Client: The target is ferredoxin--NADP(+) reductase from Idiomarina: MIQWISGKVVENFQWSDSVFSLRVITESFDFKAGQFVRLGLNVGGEQVLRAYSVASAPNESILDFVIAKVEGGLLSPLLAELKPGDEVNITQPAGGFFTLDEVPDGDDLWMLSTGTGIGPFISMLRTEQPWRRFKRIVLVHGVREAQDLTYREFINECQQRYPGQLVYQPIVSRESLPEALSGRIPDLIASSELQDACGINFTERSQVMLCGNPDMIQSSREQLKARGLEKNTRRKPGQVTSENYW

The starting design is a 73-residue minibinder: EDYAQQLADAWAKLRDLKYRYERSTGKAAAYYRDRVHETAEDIRYLAALIDQPQDEYEDELRALAHTVKPPGQ

Co-folded model of the target and the binder:
Amino acid sequence: MIQWISGKVVENFQWSDSVFSLRVITESFDFKAGQFVRLGLNVGGEQVLRAYSVASAPNESILDFVIAKVEGGLLSPLLAELKPGDEVNITQPAGGFFTLDEVPDGDDLWMLSTGTGIGPFISMLRTEQPWRRFKRIVLVHGVREAQDLTYREFINECQQRYPGQLVYQPIVSRESLPEALSGRIPDLIASSELQDACGINFTERSQVMLCGNPDMIQSSREQLKARGLEKNTRRKPGQVTSENYW
Amino acid sequence: EDYAQQLADAWAKLRDLKYRYERSTGKAAAYYRDRVHETAEDIRYLAALIDQPQDEYEDELRALAHTVKPPGQ
Repeated sequence: MIQWISGKVVENFQWSDSVFSLRVITESFDFKAGQFVRLGLNVGGEQVLRAYSVASAPNESILDFVIAKVEGGLLSPLLAELKPGDEVNITQPAGGFFTLDEVPDGDDLWMLSTGTGIGPFISMLRTEQPWRRFKRIVLVHGVREAQDLTYREFINECQQRYPGQLVYQPIVSRESLPEALSGRIPDLIASSELQDACGINFTERSQVMLCGNPDMIQSSREQLKARGLEKNTRRKPGQVTSENYW
Repeated sequence: EDYAQQLADAWAKLRDLKYRYERSTGKAAAYYRDRVHETAEDIRYLAALIDQPQDEYEDELRALAHTVKPPGQ
């Protein structure tokens, strides 16, 4: 049964003109890292609800949501304007199957994201599960501009806490940066530039999670399939698990 | 709650919104485009509630929603 609970904004952090993180305190509820809920506001007497992946860990008292401002959208521009003390509606139960429980065991875990698709990966990295299960983790984050790279401080903390276990590879398509690749994730897989930069190949012992733009996901799946990595489904386990943001 | 019916209704809504988008221009097209993407996300949520993984419907959802370019993309 869908139940609405109230969250109180404790922080609204603007990463850039186009991306923010909304942090809310609420009554606790169960979710798995990688799942999403709907956030809602009353607009003109009507509830407007949209799905957002949770970026905080399941055992944290503050929920975190990384959100893109969508010009012309009914909800995200209003969420971007919320201040500490403002309220937002949250639906439960959490939904989705983009969780590490659905991912088979392997040697390395690739987390390939665009834009706000990094959110579920941030949630997973806040738990023990990925660090316990995989020898190497590769977090790839594709954005248009460098200012849209989010959670860099947290990623640095992970690298310090788990030395040698996390590779972080930013991809920035509209700028040239020393530590970032340029281009699109599927093209960088096809050329092997991504694998070379990360120092890790795609093998049958790799597990790959994809989250973000549907074009990135479809094209990346095609490249991974050409390398022998098949879609992971409940009916037929494989190496590639994905969550489209529509 | 009848989440399966709500999901069926969301699919019907998505198809109607795409149809209206295709017949519109200017501000009306932008309005329908935005509603298509919002409805696609509603489908993702509702499908999860009835234990339907995204791989079972993603091709149809891509065909209906992704051919309508999201705002600011």

How does it sit?

Consultant: All structures and binding outcomes here are computed rather than measured. The binder's second helix lays Y45 against target I2, F36 and R38, while its third helix reaches target R221, K231 and W246. Each candidate is compared with the baseline, the best design so far, and swaps always refer to the binder.

Client: Would E38Y+G72W hurt how this binder sticks to the target?

Consultant: Yes, it's predicted to hurt. Binder E38, in helix 2, forms a salt bridge with target R50, while G72, in the binder's tail, only grazes target R144. The candidate has no reliable placement, so neither aromatic can be singled out.

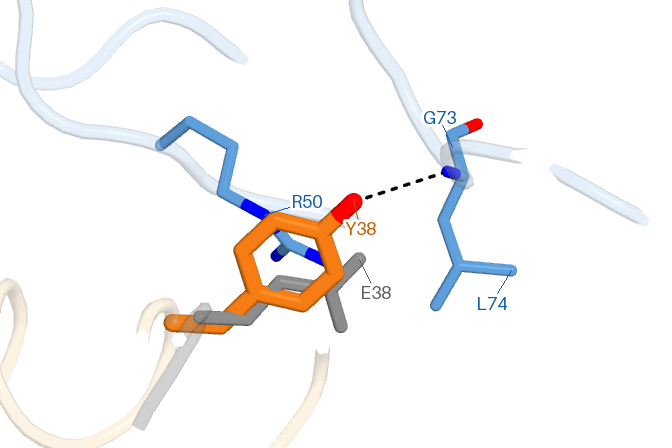
E38Y near target R50 and L74, with the old side chain gray, the new one orange and target residues blue. Dashes in these pictures mark polar contacts in a single prediction; the discussion ignores those that don't recur across predictions.

Client: Does E41Y+E58L leave the target bound more firmly than the baseline does?

Consultant: No, far less firmly, by prediction. Binder E41 hydrogen-bonds to the backbone of target W246, and binder E58 pairs with target R221 and K231. The new arrangement is uncertain, but leucine cannot keep those salt bridges, a plausible cost.

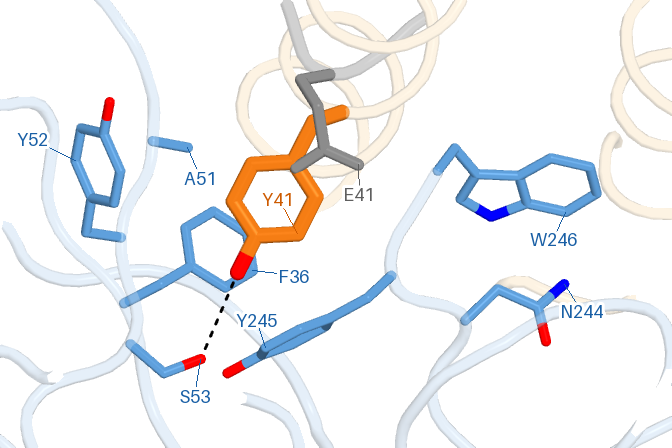
E41Y near target A51, Y245 and W246.

Client: Is binding worse or better with L49F+H66N?

Consultant: Far worse, as modelled. Binder L49 rests against target I2 and P93, and binder H66, after helix 3, hydrogen-bonds to target D215. Phenylalanine may crowd its site, or asparagine fall short, but no dependable structure shows which.

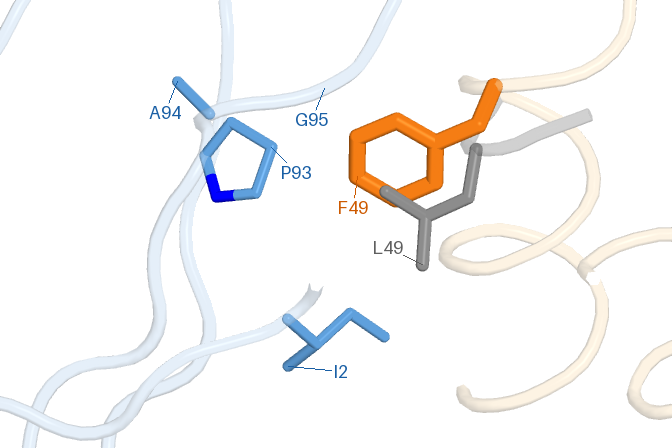
L49F near target I2 and P93.

Client: Would R44E+H66G hurt the binder's grip?

Consultant: Yes, it is expected to weaken binding. Binder R44, in helix 2, forms a salt bridge with target E243. Glutamate puts like charges together there, probably a penalty despite its new hydrogen bond to target W246. Glycine gives up the bond to target D215, and hydrogen bonds to target N244 also disappear.

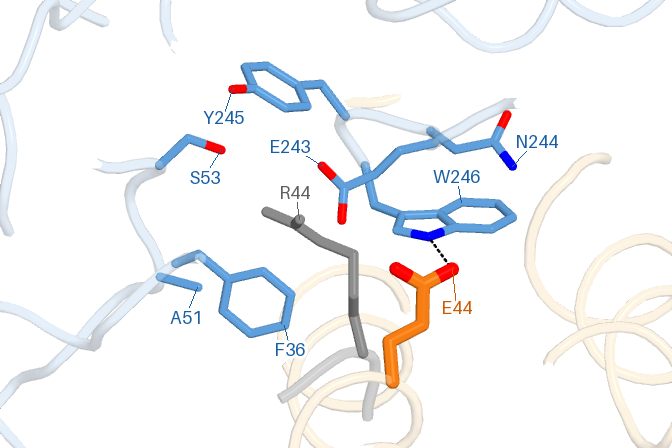
R44E near target E243 and W246.

Client: Would you expect Y45T+Q54P to destabilise the complex?

Consultant: Yes, the predicted loss is large, and the binder's position becomes unclear. Threonine cannot cover target I2, F36 and R38 as a ring does. Proline removes binder Q54's ability to hydrogen-bond with target N244, so either swap may contribute.

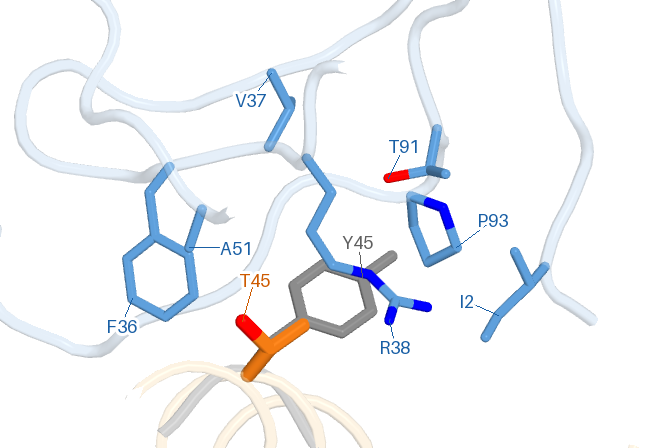
Y45T, laid onto the earlier design's pose, near target I2, F36 and R38.

Client: Would E38Q alone hurt how the binder sticks?

Consultant: Yes, it's predicted to hurt. Glutamine has roughly glutamate's shape but lacks the charge that pairs with target R50. That pairing may help this particular baseline, though without a trustworthy structure the cause stays open.

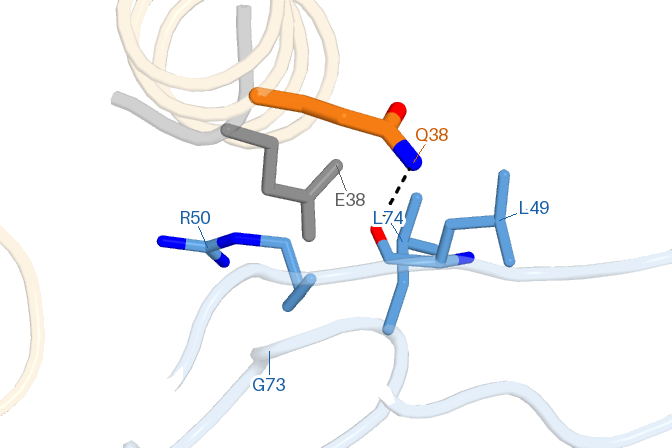
E38Q near target R50 and L74.

Client: Does R44W+Q54H hold the target more firmly?

Consultant: No, less firmly, in the predictions. Rings replace the flexible side chains that bond with target E243 and N244. They may fit that polar stretch poorly, but their contacts are unresolved.

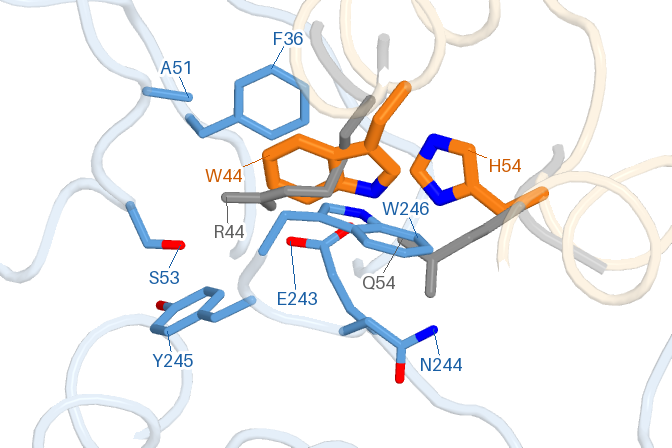
R44W+Q54H near target F36, E243 and N244.

Client: Is binding worse or better with Y45W+D51E?

Consultant: Far worse, as computed, with no settled binding mode. Both swaps keep their chemical class but add size. Tryptophan lacks the hydroxyl that probably bonds to target P93's backbone, and lengthening binder D51, in the loop between helices 2 and 3, may misalign its salt bridge with target R234.

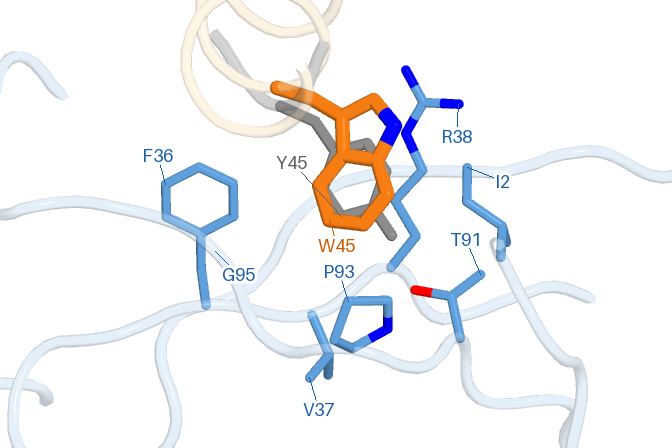
Y45W near target F36, R38 and P93.

Client: Would D51L+L61S hurt the grip?

Consultant: Yes, predicted binding weakens sharply. Leucine cannot pair with target R234, and serine offers little of the nonpolar surface that binder L61, in helix 3, sets against target W246. Both explanations are inferences, since the candidate cannot be placed reliably.

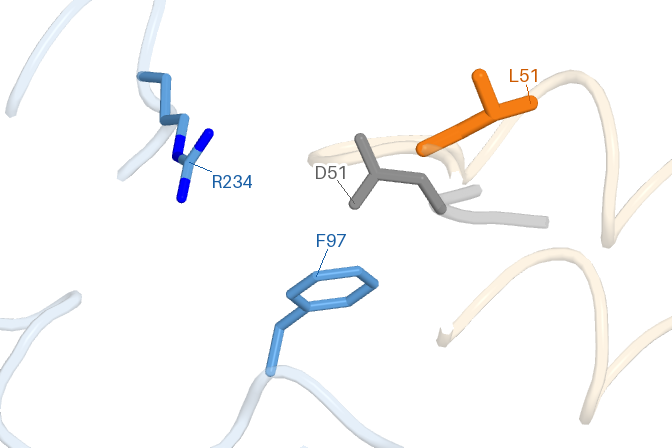
D51L near target F97 and R234.

Client: Would you expect A28E+Y45W to destabilise the complex?

Consultant: Yes, I'd expect it to be greatly destabilised. No convincing arrangement emerges, but binder A28, in helix 2, has no lasting target contact, so suspicion falls mainly on replacing the tyrosine.

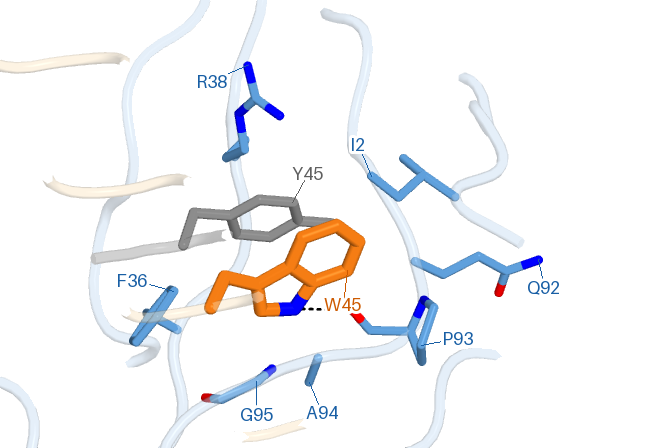
Y45W near target I2, P93 and G95.

Client: Would Y45Q+Q52M hurt how the binder sticks?

Consultant: Yes, it's predicted to hurt badly. Binder Q52, in the loop, only brushes target F97, whereas binder Y45 packs broadly. Losing the ring seems the likelier cause, although the new contacts are unknown.

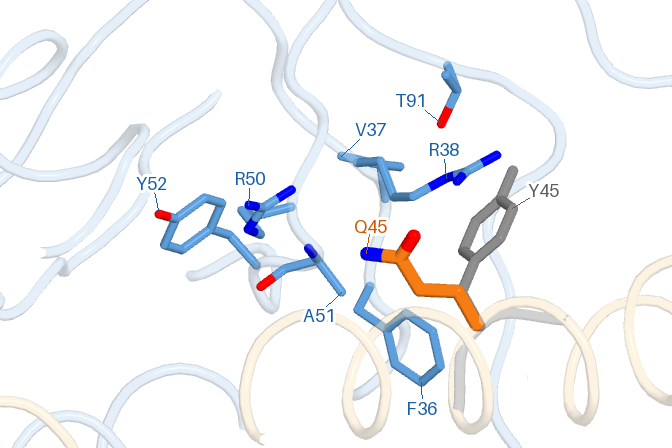
Y45Q, laid onto the earlier design's pose, near target F36 and R38.

Client: I'm curious whether E58W+R62I leaves the target bound more firmly.

Consultant: No, far less firmly, as modelled. These helix 3 swaps remove the acid that pairs with target R221 and K231, and the arginine that hydrogen-bonds to target Q218. The geometry is uncertain, but both candidates lacking binder E58 fare badly, suggesting its charge matters.

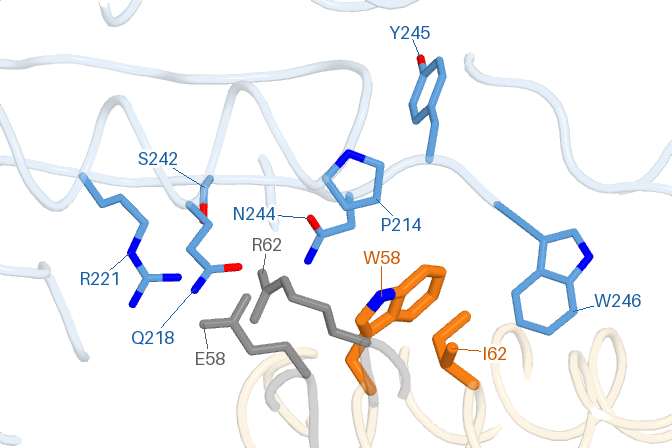
E58W+R62I near target Q218, R221 and W246.

Client: Is binding worse or better with A48Y?

Consultant: Better, by prediction. Binder A48, in helix 2, touches only target G95. Tyrosine extends across target G95, G96 and F97 and hydrogen-bonds to target Q35. Glycines leave the backbone exposed, which probably suits a flat ring. Binder E41 also trades its bond to target W246 for contacts with target R50 and A51. This becomes the baseline.

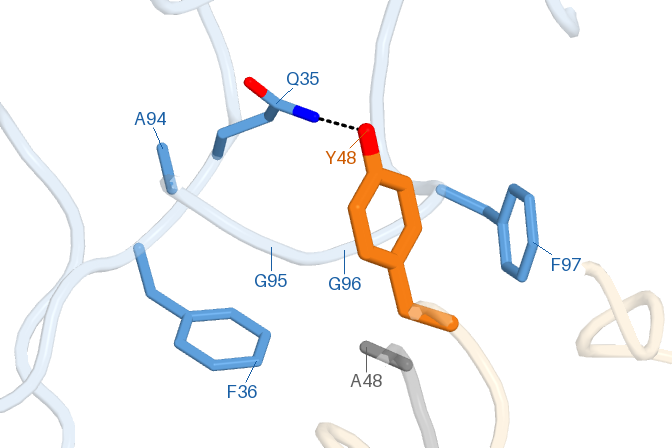
A48Y near target Q35, G95, G96 and F97.

Client: Would Y3F+Y45R hurt that baseline's grip?

Consultant: Yes, computed binding is much weaker, with no clear placement. Binder Y3, in helix 1, hydrogen-bonds to target I2's backbone, and phenylalanine lacks its hydroxyl. Arginine replaces binder Y45's ring with a positive charge near target R38, probably an unfavorable exchange.

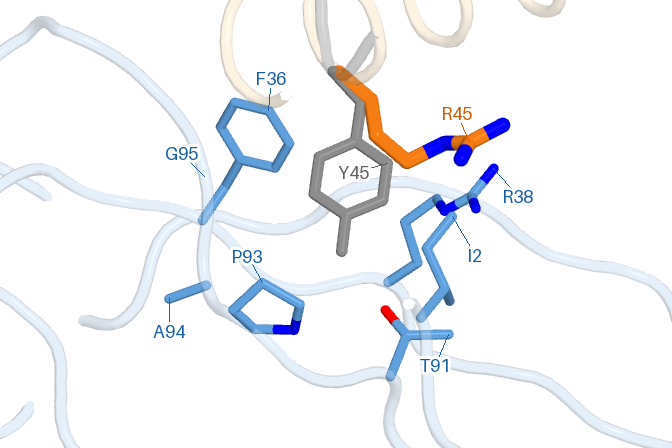
Y45R, laid onto the earlier design's pose, near target I2, F36 and R38.

Client: Would you expect D55Q+L61D to destabilise the complex?

Consultant: Yes, severely, according to the predictions. Binder D55 lies against target T233, and binder L61 against target W246. Pressing a charge onto that tryptophan may be costly, though the structure is too uncertain to confirm it.

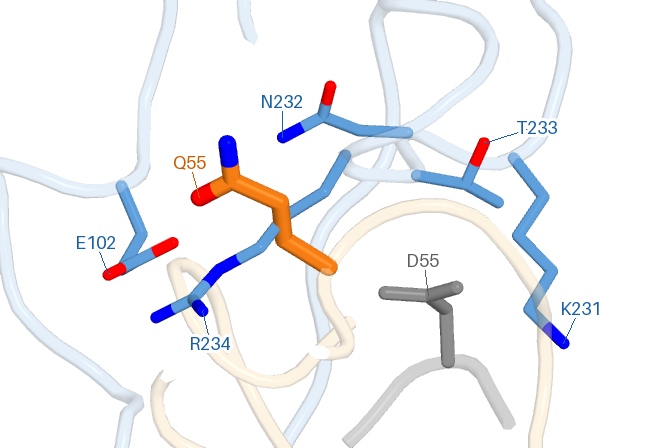
D55Q, laid onto the earlier design's pose, near target K231, T233 and R234.

Client: Would E38L+R62Y hurt how the binder sticks?

Consultant: No, it's actually predicted to help, and both swaps join the baseline. Binder R62 makes hydrogen bonds but sits near the like-charged target R221. Tyrosine probably relieves that repulsion while lying against target P214, Q218 and W246 and hydrogen-bonding to target D215. The new leucine only skims target L49 and R50, so tyrosine looks the likelier contributor, though neither is isolated. The contacts don't explain why losing binder E38 is tolerated here.

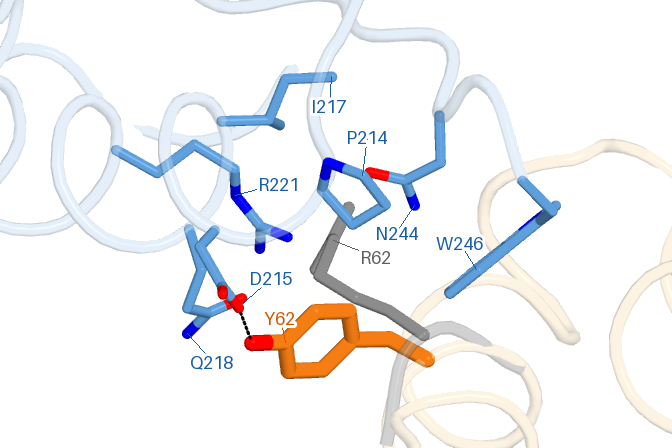
R62Y near target P214, D215, Q218 and W246.

Client: Does R44M+D55Y leave the target bound more firmly than that baseline does?

Consultant: Yes, more firmly, as modelled, so both are carried forward. Methionine stays against target E243 but gives up arginine's contacts with target F36 and N244. Tyrosine keeps aspartate's contact with target T233 and its bond to target R234's backbone, and adds packing against target K231 and R234. Their long side chains may offer a ring a good surface, but the gain belongs to the pair of swaps.

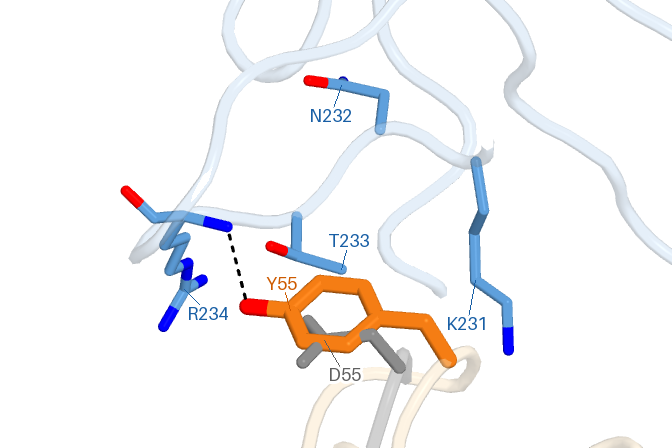
D55Y near target K231, T233 and R234.

Client: Is binding worse or better with L38E+H66G?

Consultant: Neither; predicted binding is about the same, and the baseline stays. Glutamate touches target R50, where leucine touches target L49. Glycine loses the hydrogen bond to target D215, but binder K69 gains a salt bridge there, which may compensate.

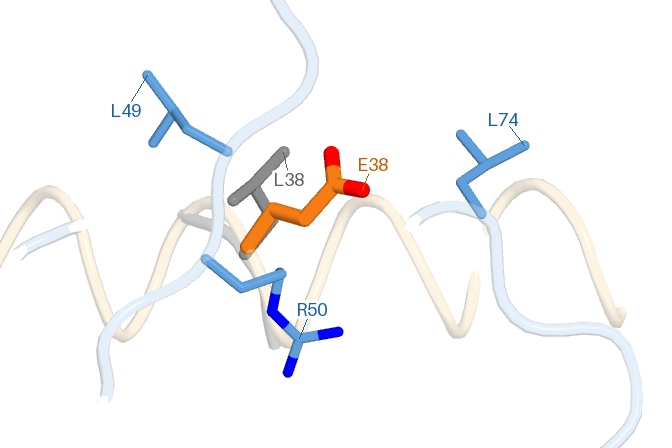
L38E near target L49, R50 and L74.

Client: Which design ranks best overall?

Consultant: The one carrying E38L+R44M+A48Y+D55Y+R62Y, which has a confidently modelled interface and is predicted to bind far better than the start: EDYAQQLADAWAKLRDLKYRYERSTGKAAAYYRDRVHLTAEDIMYLAYLIDQPQYEYEDELYALAHTVKPPGQ

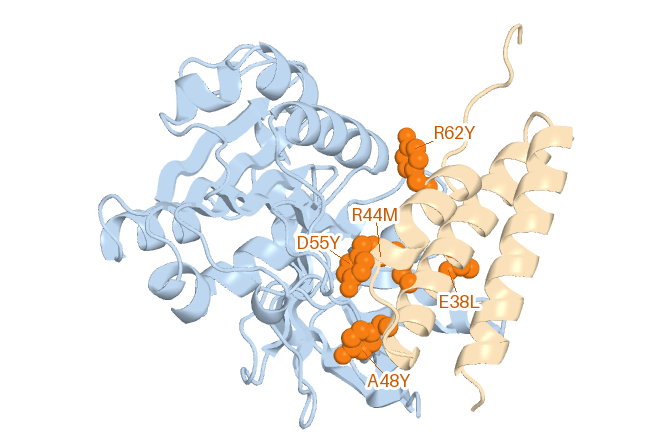
The whole final complex, with the target pale blue, the binder pale orange and side chains that differ from the start as orange spheres.

Client: What does this target want from a binder?

Consultant: The predictions favor tyrosines that combine packing with a hydrogen bond. The clearest case is binder Y48, over the target's G95 to F97 loop. Binder Y45 is worth keeping against target I2, F36 and R38, since every candidate replacing it ranks far worse, even with tryptophan. Binder Y55 appears to suit the target's K231 to R234 loop, and binder Y62 the patch around target P214, though the evidence for these three positions comes from paired swaps.

Around them, the predictions favor acids at binder 51 and 58, facing target R234 and the target R221 and K231 pair respectively, and leucine at binder 61 against target W246. Binder 38, 44 and 66 allow some change, depending on the accompanying swaps. They argue against an acid facing target E243, a small polar or charged residue at binder 61, and aromatics added indiscriminately: candidates with new ones at binder 38, 41, 44, 49 or 58 all rank lower.